Engineer: The surface in question is a run of strand and loop on a nuclear transport factor 2 family protein from Streptosporangiaceae, covered by an antibody Fv. These are the sequences, with each chain numbered straight through from its first residue.
Target: MGSVNLLNGRRFVMVSSTASVVDPERPTEFLYQEADGVVWGSYTGDTVIHGRFVGTRDGDQVTISYVHALKAGGQAGGQSDSRVETEADGRLRLVEEFRFKGDDTRHVSVCTEVVTA
Starting binder: VH: EVQLVESGGGLVKPGGSLKLSCAASGFTFNDYFMSWVRQSPEKRLEWVATILDTGDHTYYPDSVKGRFTISRDNAKNTLYLQMSSLRSDDTAIYYCTRGEFAYHAFDYWGQGTILTVSS VL: DIVVTQSPKFMSTSAGDRVSITCKARQDVGYGMNWYQQKPGQSPKLLIYRASKRHTGVPDRFTGSGSGTDFTLTISSVQSEDVADYFCQQFHQGKYTFGAGTKLELK

The predicted pose of the binder on its target:
């Protein structure tokens, strides 16, 4: 379904979430790397000073574990599953599902690929 | 013109059930999440349910979780709220509301439909 | 489960006065605070979203400010048509919570 190393070197910005109001001036940005079905990378912005993630991709399905430091202090982490979608203009879109620890509520965040200006 | 028209309110005894409907027009219904917000006789506003644009995700506060079910029919531009195990403190005006996913605000409200739960 | 404190509950003022209504969240909600106006006999209407952005058609005299835990709605010169109930609404971790409301009247 997906091409080899599909996410390698791609950048994404979070545009919306069911869990929070995204800061449109300083949204969370993600840099993905990929090799042989393994994905990893970093992120920053909004409430996050610095975050790291690692996981796997199989077709359009991405599963990651992440950890980050918060601007307000402390750390947070978790796991998420994302679906890779292709928009009409060829940009990629990541639709991420996750749950807060101790809560069965499923949340959705949407990230859109950054086109170089 | 955005219009939201609620219906189905009435008088119900405690423990009863009722289903509310909201007819939407004047916008692309499938592009928005929809919510129900109620207002008590004391004028307190309380969010009671949200459903995302596709209908695949629903959200409830603890006060109604397990008793209320929000649903939508995108072909008919209609939002629903199925309520069961009703209690006297569910008495309120129920508003159908539209929301924008990025801001999580209720940007348009219907006129409301009244639910009274009384023995 | 009330997690947003709105004050004052009641305000009596004169036309042309500047008034302020505050909402305090118990936790940092970023810019997740919205404001609504409800005139007598009407449904609520969105005034301010994302703490400070005016909804379409809202007069410039309505200003929202704040972030984090402390938020303010200011009416810079109260008009007679501003007689209404005002509500704040936070959004935090997927949940919506309204303040208890402020009733604004003219003397």
């Amino acid at each position: 379904m997906g091409s080899v190393n599909l996410l390698n070197g791609r950048r994404f910005v979070m545009v919306s979430s069911t869990a929070s109001v995204v800061d449109p001036e300083r949204p969370t940005e993600f840099l993905y790397q990929e090799a042989d079905g393994v994905v990893w990378g970093s992120y920053t912005g909004d409430t996050v000073i610095h975050g790291r993630f690692v996981g796997t991709r199989d077709g359009d399905q991405v599963t990651i574990s992440y950890v980050h430091a918060l601007k307000a202090g402390g750390q947070a982490g978790g796991q998420s599953d994302s679906r890779v979608e292709t928009e009409a203009d060829g940009r990629l879109r990541l639709v991420e599902e996750f749950r807060f620890k101790g809560d069965d509520t499923r949340h959705v965040s949407v990230c859109t690929e950054v086109v170089t200006a | 013109e955005v219009q939201l028209v609620e219906s189905g309110g009435g008088l119900v005894k405690p423990g009863g059930s009722l289903k509310l409907s909201c007819a939407a027009s004047g916008f692309t219904f499938n592009d928005y999440f929809m919510s129900w917000v109620r207002q008590s006789p004391e004028k307190r506003l309380e969010w009671v349910a949200t459903i995302l644009d596709t209908g695949d995700h629903t959200y409830y506060p603890d006060s109604v979780k397990g008793r209320f079910t929000i649903s939508r029919d995108n072909a008919k531009n209609t939002l629903y709220l199925q309520m069961s195990s009703l209690r006297s403190d569910d008495t309120a005006i129920y508003y159908c509301t539209r929301g924008e996913f990025a801001y999580h605000a209720f940007d348009y409200w219907g006129q409301g439909t009244i639910l009274t739960v009384s023995s | 489960d009330i997690v947003v404190t709105q004050s004052p509950k009641f305000m009596s003022t004169s036309a042309g006065d500047r008034v302020s209504i505050t909402c305090k969240a118990r936790q940092d909600v970023g810019y997740g605070m919205n404001w609504y106006q409800q005139k007598p006999g009407q449904s609520p209407k969105l005034l301010i979203y994302r703490a400070s952005k005016r909804h379409t058609g809202v007069p410039d005299r309505f200003t929202g400010s704040g972030s984090g835990t402390d938020f303010t709605l200011t009416i810079s010169s109260v008009q007679s048509e501003d007689v209404a109930d005002y509500f704040c609404q936070q959004f935090h971790q997927g949940k919506y919570t309204f303040g208890a409301g402020t009733k604004l009247e003219l003397k």
Engineer: What does the binder meet there, and how firm is the evidence?

Analyst: All the structures and binding outcomes here are computed; none has been measured. H: and L: mark the binder's chains, and a residue with no prefix is the target's. The patch centers on the loop from T18 to E25, flanked by S16 and S17 and by a second stretch with E97, F100 and T105 to V108. It is mostly small or nonpolar, with acidic spots at D23, E25 and E97 and a basic one at R106. At the start, H:L52, H:Y59 and H:F101 rest on T18, H:H104 hydrogen-bonds to the backbone of S17, and L:Q93 and L:G94 pair backbone to backbone with A19.

Engineer: Take H:L52→G/L:G32→V/L:F91→L/L:G94→R first. How does this variant fare against the starting design, our first incumbent?

Analyst: It is predicted to fare far worse, so the incumbent stays. L:F91 lay across T18, A19 and S20, and L:G32 only grazed V21. The model cannot place the variant reliably, so its new contacts are unknown. One likely factor is H:L52→G, which removes the side chain resting on T18.

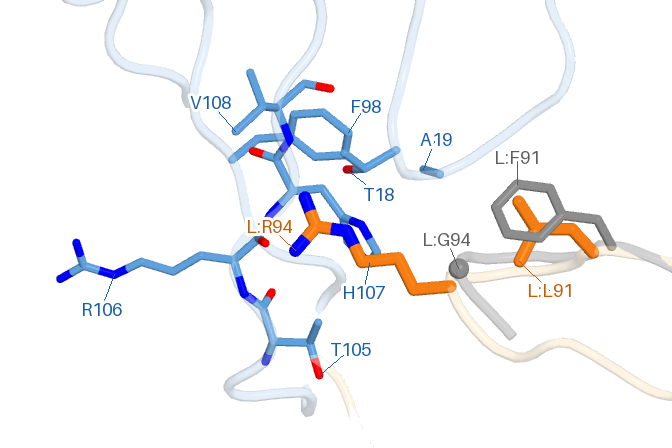
Close-up of L:G94→R and L:F91→L, laid onto the earlier design's pose, near T18, A19, F98 and T105 to V108; old side chains are gray, new ones orange and target residues blue. Here and below, any dashes link polar atoms that lie close in one sampled model; some don't hold up in repeat predictions, and the text doesn't count them.

Engineer: True or false: H:H57→V/H:F101→N/H:A102→V/L:Q93→W would cost the binder some of its binding.

Analyst: True; a large loss is predicted, and the incumbent stays. H:H57 hydrogen-bonded to E97 and touched V108, H:F101 covered S16 to T18, H:A102 brushed V15, V21 and V22, and L:Q93 also met F100. No dependable pose shows what replaces these. Tryptophan's bulk at L:93 may crowd the loop, though four swaps came together.

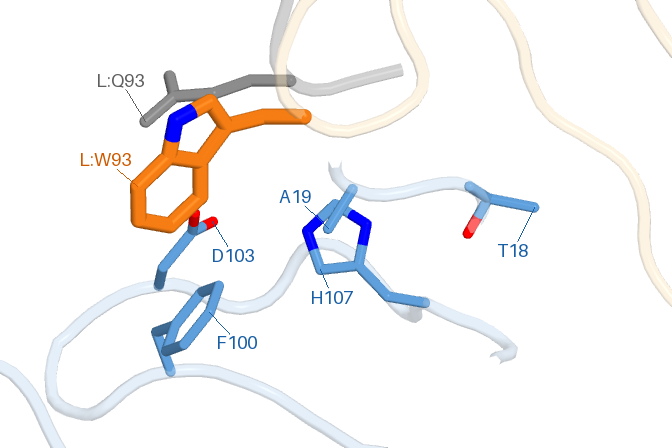
Close-up of L:Q93→W with T18, A19, F100, D103 and H107.

Engineer: Would H:H57→Y/H:Y59→H/H:Y103→S/L:H92→Y bind better or worse than the incumbent?

Analyst: Worse, by prediction, so it is not carried forward. H:Y59 spanned T18, T105 and H107 and hydrogen-bonded to the backbone of R106, while H:Y103 and L:H92 made only slight contact with V21 and A19. The variant's own contacts can't be trusted. Histidine's smaller ring may cover less at H:59.

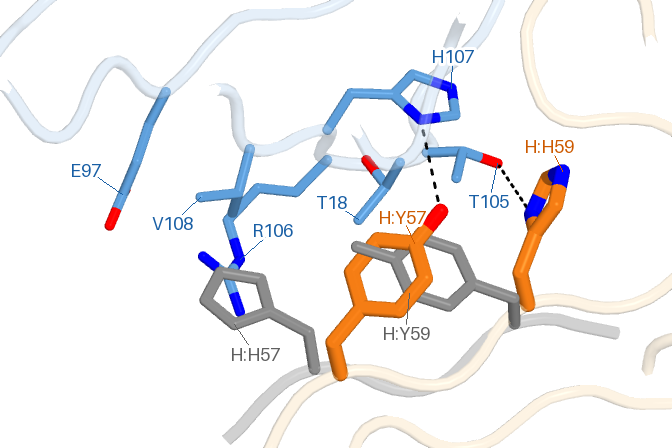
Close-up of H:H57→Y and H:Y59→H with T18, E97 and T105 to V108.

Engineer: Is H:Y59→E/H:Y103→L/L:Y31→R/L:F91→Y predicted to be the better binder?

Analyst: No, it is predicted to be far worse, and the incumbent stays. L:Y31 lay against D23, where arginine's positive charge might look suitable, but the modelled complex is too uncertain to show such a contact. Glutamate at H:59 has no aromatic ring to spread over T18 and T105, which may be part of the loss.

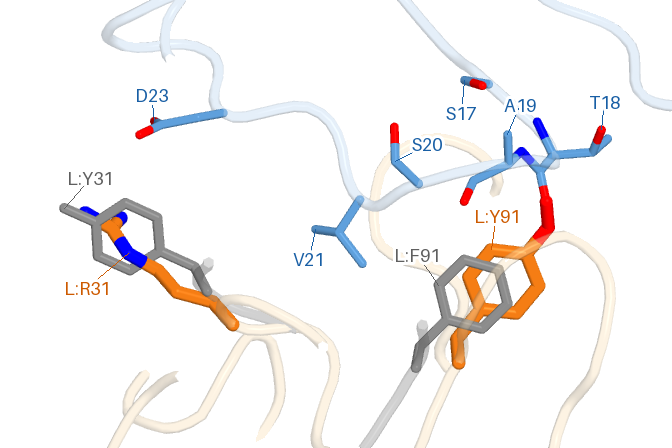
Close-up of L:F91→Y and L:Y31→R with S17 to V21 and D23.

Engineer: Could H:Y59→F/H:F101→V/L:Q93→L/L:G94→P give a tighter hold?

Analyst: No, the predicted hold is much looser; the incumbent is unchanged. The variant has no settled pose, so the fate of the H:59 and H:101 contacts is unknown. Proline's rigid ring at L:94 may disturb the backbone pairing with A19, but the other swaps could matter as much.

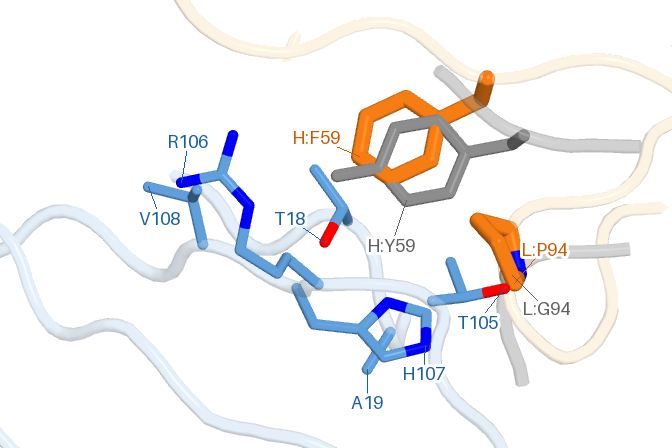
Close-up of H:Y59→F and L:G94→P with T18, A19 and T105 to V108.

Engineer: And how does H:H57→K/H:F101→L/L:R50→N/L:G94→A fare against the incumbent?

Analyst: Far worse, the predictions say, so none of it is kept. L:R50 rested on P24, and the other three positions served E97 and V108, S16 to T18, and A19. Without a reliable pose for the variant, the contacts don't explain which swap does the damage.

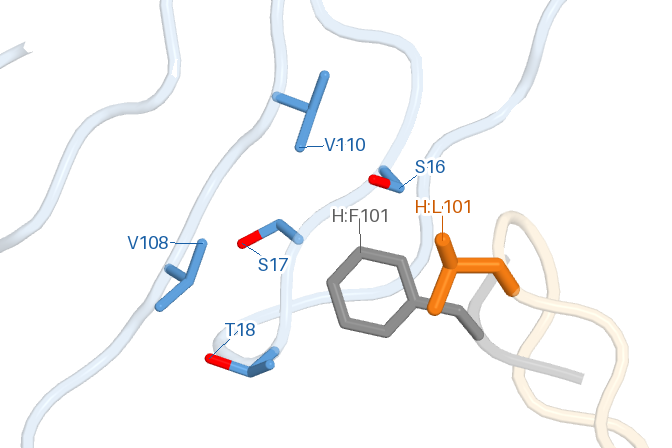
Close-up of H:F101→L with S16, S17, T18, V108 and V110.

Engineer: True or false: H:Y59→R/H:Y103→H/L:F91→R/L:H92→R would cost the binder some binding.

Analyst: True, and the predicted loss is large; the incumbent stays. Arginine at H:59 would sit near the target's own R106, and repulsion between like charges is a plausible contributor. The interface can't be modelled with confidence, so the contribution of each swap stays open.

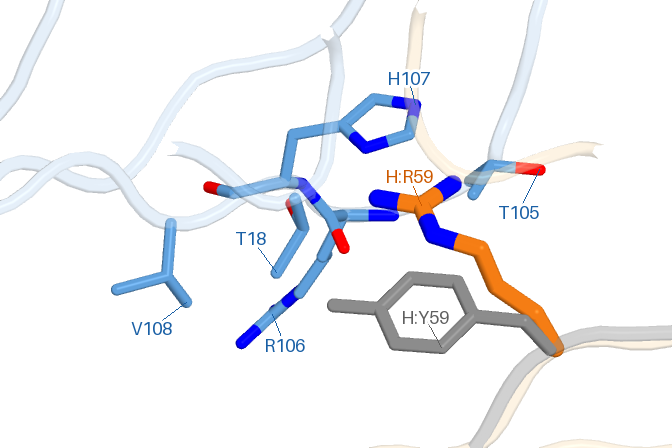
Close-up of H:Y59→R, laid onto the earlier design's pose, with T18 and T105 to V108.

Engineer: Would H:Y59→H/H:F101→T/H:Y103→F/L:F91→K bind better or worse?

Analyst: Far worse than the incumbent, by prediction, and it is dropped. L:F91 offered a nonpolar ring to T18, A19 and S20. Lysine puts a charge there with no acidic partner among those three, which may be costly. Again, the model gives no trustworthy contacts for the new side chains.

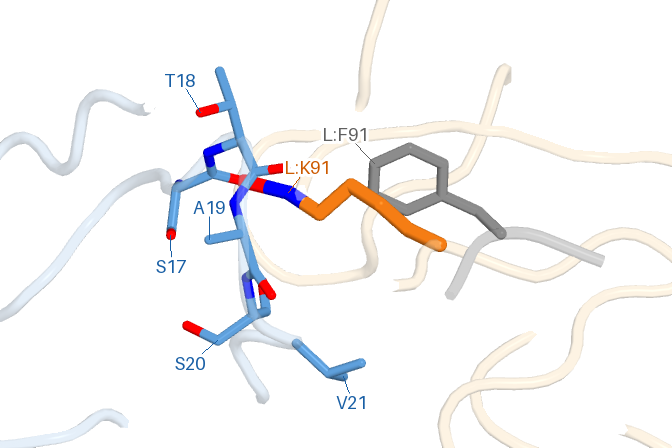
Close-up of L:F91→K with S17 to V21.

Engineer: Is H:Y59→F/H:Y103→F/L:Y31→S/L:F91→T predicted to be the better binder?

Analyst: No, it is predicted to be comparable, so the incumbent stays. H:F59 still covers T18, T105 and H107 but loses the side-chain hydrogen bond to R106's backbone. H:F103 grazes V21 as before, L:S31 trades D23 for a light touch on V21, and L:T91 moves to V21. L:G94 loses its pairing with A19. In return, H:D56's backbone hydrogen-bonds to R106, H:H57 reaches R106, and H:A102 pairs backbone to backbone with V22. These gains may offset the losses.

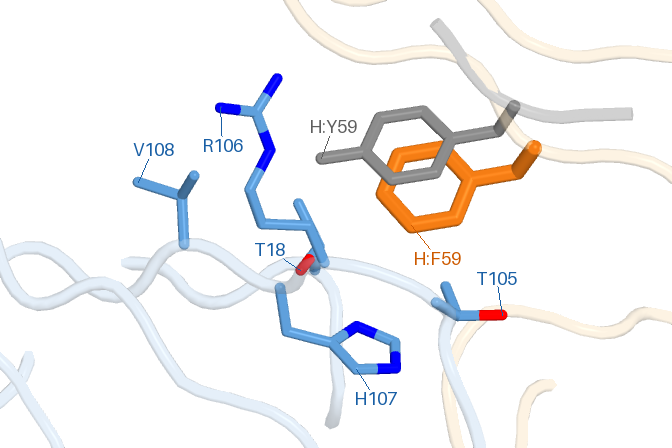
Close-up of H:Y59→F with T18 and T105 to V108.

Engineer: Could H:F101→S/H:A102→S/L:F91→I/L:Q93→Y give a tighter hold than the incumbent?

Analyst: Yes, a tighter hold is predicted, and all four swaps are carried forward. H:S101 merely skims S16 and S17, where phenylalanine had covered them and T18. H:S102 stays close to V21 and V22, L:I91 keeps A19 and S20 but leaves T18, and L:Y93 retains both the A19 pairing and the F100 contact. L:R50 lets go of P24, while H:H57 reaches R106. H:H104 adds a hydrogen bond to the backbone of S20, which may help offset the lost packing.

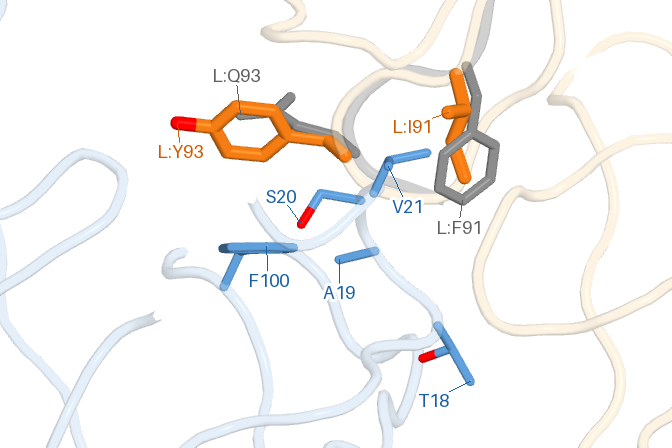
Close-up of L:F91→I and L:Q93→Y with T18 to V21 and F100.

Engineer: Against that new incumbent, how does H:L52→M/H:Y59→S/L:Y93→I/L:G94→R fare?

Analyst: It is predicted to fare far worse, so the incumbent holds. The positions changed had supported T18, T105 to H107, A19 and F100, and the model finds no settled arrangement for their replacements. Serine is probably too small to do the work of tyrosine at H:59, though the swaps are not separated.

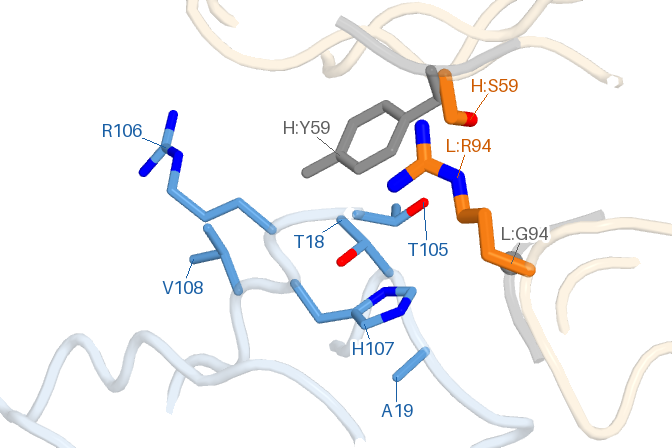
Close-up of L:G94→R and H:Y59→S with T18, A19 and T105 to V108.

Engineer: True or false: H:L52→F/H:D56→I/H:Y59→A/L:Y31→F would cost the binder some binding.

Analyst: True, binding is predicted to be lost, and the incumbent stays. H:F52 still meets T18, but H:I56 loses the slight contact with R106, and H:A59 keeps only a faint touch on T105. L:F31 moves from P24 to D23. New contacts appear: an H:K65 salt bridge with D103, L:D28 against A72 and L:R50 against P24. They may not make up for the missing tyrosine ring at H:59.

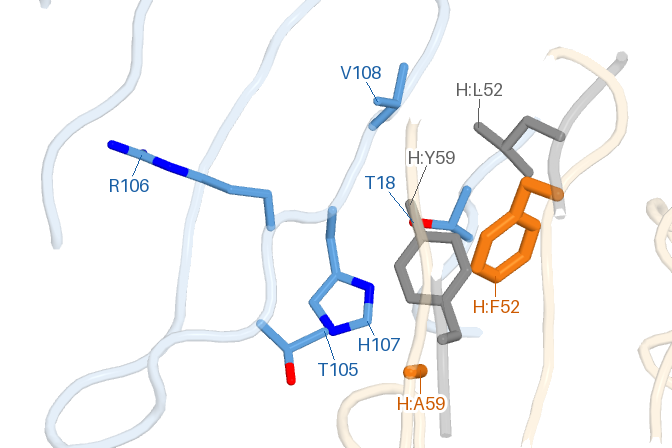
Close-up of H:Y59→A and H:L52→F with T18 and T105 to V108.

Engineer: Would H:L52→Q/H:D56→E/H:H57→G/H:H104→T bind better or worse?

Analyst: Far worse than the incumbent, the predictions say, so it is set aside. H:H104 held the backbones of S17 and S20 and lay against T18 and V21. Threonine is shorter and may not serve both sides, but the unreliable pose leaves that unproven, and three other positions changed too.

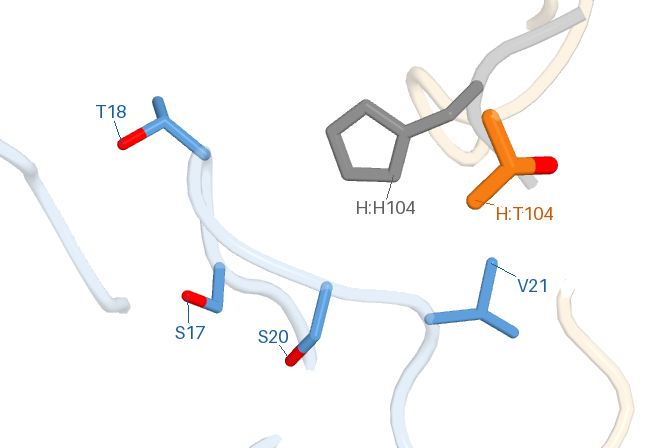
Close-up of H:H104→T, laid onto the earlier design's pose, with S17, T18, S20 and V21.

Engineer: Is H:F33→W/H:H57→F/H:S101→P/L:G94→M predicted to be the better binder?

Analyst: Yes, it is predicted better and becomes the incumbent. H:W33 keeps T18, and H:P101 still only skims S16 and S17. H:F57 gives up the hydrogen bond to E97 but lies against E97, R106 and V108. L:M94 exchanges the A19 pairing for one with T18, which it also covers. Elsewhere, H:L52 reaches V108, H:S102 pairs with V22's backbone and L:R50 forms a salt bridge with D23. H:Y59 leaves H107, H:H104 leaves V21 and L:I91 leaves A19. The added nonpolar surface at H:57 and L:94 may outweigh those losses.

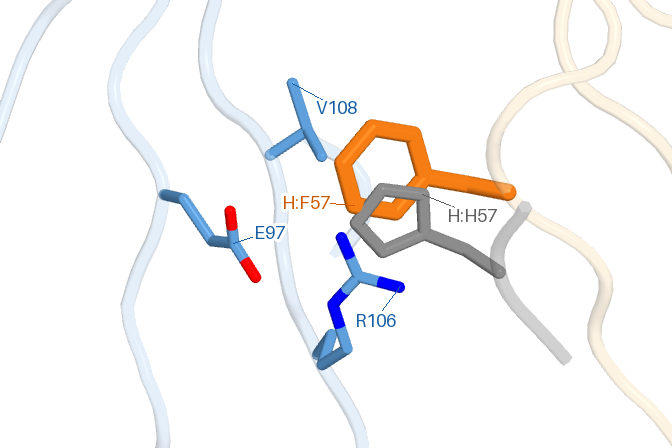
Close-up of H:H57→F with E97, R106 and V108.

Engineer: Could H:P101→S/H:Y103→T/L:Y31→H/L:R50→I give a tighter hold than that?

Analyst: Yes, a tighter hold is predicted, and these swaps are kept. H:S101 makes the same slight contact as proline, H:T103 grazes V22 as well as V21, and L:H31 adds a light touch on D46. L:I50 loses arginine's salt bridge with D23 but rests on V21 and D23, while L:K53 now forms a salt bridge with D23. H:H104 regains V21. L:Y93 meets A19 through its side chain but loses the backbone pairing, and L:I91 leaves S20. Isoleucine probably suits V21 while lysine answers the acid.

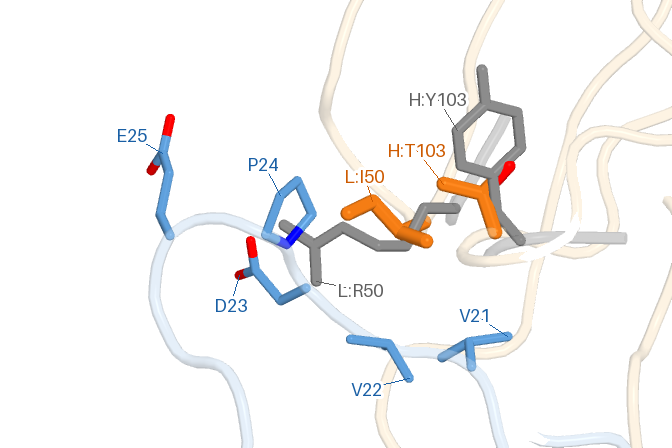
Close-up of L:R50→I and H:Y103→T with V21 to E25.

Engineer: How does H:W33→Y/H:L52→S/H:F57→P/H:S102→G fare against this incumbent?

Analyst: Far worse, by prediction, so the incumbent stays. H:Y33 still meets T18 and H:G102 still pairs with V22, but H:S52 has no lasting contact, H:P57 loses E97, and H:H104 leaves V21. H:D56 gains a salt bridge with R106, evidently not enough. The lost nonpolar bulk at H:52 and H:57 is a reasonable suspect.

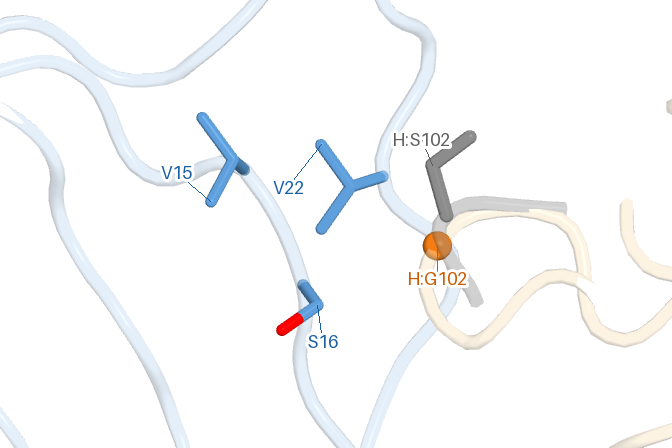
Close-up of H:S102→G with V15, S16 and V22.

Engineer: True or false: H:L52→P/H:Y59→F/H:S102→V/L:Y93→L would cost the binder some binding.

Analyst: True, with a large predicted loss; the incumbent stays. H:P52 has no lasting contact, and H:F59 keeps T18 and T105 but loses R106. H:V102 keeps its V22 pairing and adds packing there, L:L93 regains the A19 pairing and keeps F100, L:I91 returns to S20, and L:K95 forms a salt bridge with D103. Yet H:H104 leaves V21 and L:I50 leaves both V21 and D23. Losing leucine's reach at H:52 may contribute.

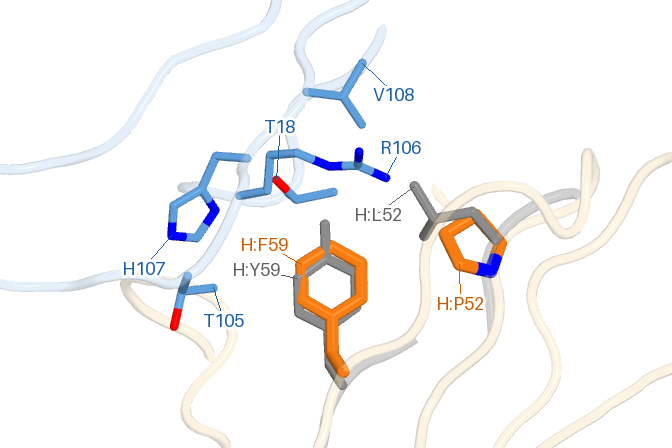
Close-up of H:Y59→F and H:L52→P with T18 and T105 to V108.

Engineer: Which design comes out on top?

Analyst: The overall best is the variant that brought in L:I50 and H:T103. It is predicted to bind far better than the start, with a confidently modelled interface.
Final binder: VH: EVQLVESGGGLVKPGGSLKLSCAASGFTFNDYWMSWVRQSPEKRLEWVATILDTGDFTYYPDSVKGRFTISRDNAKNTLYLQMSSLRSDDTAIYYCTRGESSTHAFDYWGQGTILTVSS VL: DIVVTQSPKFMSTSAGDRVSITCKARQDVGHGMNWYQQKPGQSPKLLIYIASKRHTGVPDRFTGSGSGTDFTLTISSVQSEDVADYFCQQIHYMKYTFGAGTKLELK

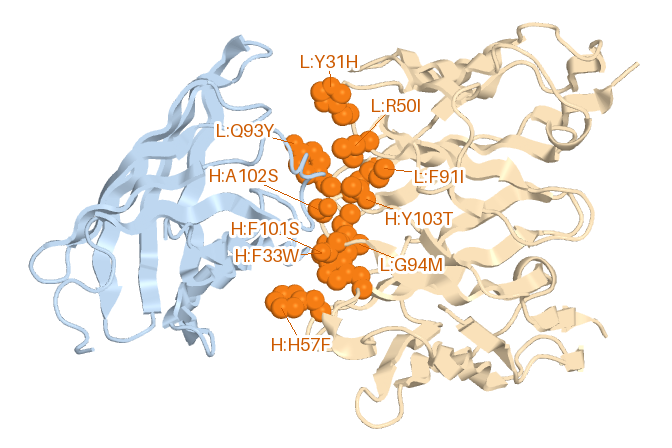
The whole final complex, with the target pale blue, the binder pale orange, and side chains that differ from the start shown as orange spheres.

Engineer: What does this target want from a binder, then?

Analyst: The predictions favor nonpolar cover over T18 and V21, with polar contacts at the edges. Keep leucine at H:52: every variant that replaces it loses, even with phenylalanine still touching T18. Keep an aromatic at H:59, preferably tyrosine. Phenylalanine holds level once but sits in two much weaker variants, and smaller or charged replacements appear only in losing ones. Keep H:H104 for the backbones of S17 and S20, though only one replacement is tried.

At H:57, phenylalanine is favored over the valine, tyrosine, lysine, glycine and proline tried. On the light chain, isoleucine suits 50 and 91, tyrosine suits 93 and methionine suits 94, with L:K53 left to answer D23 and E25. Avoid arginine or lysine at L:91, arginine or proline at L:94, and tryptophan at L:93. H:101 needs no large side chain, since serine appears in the best design. As the swaps always come in groups, these are leanings, not isolated effects.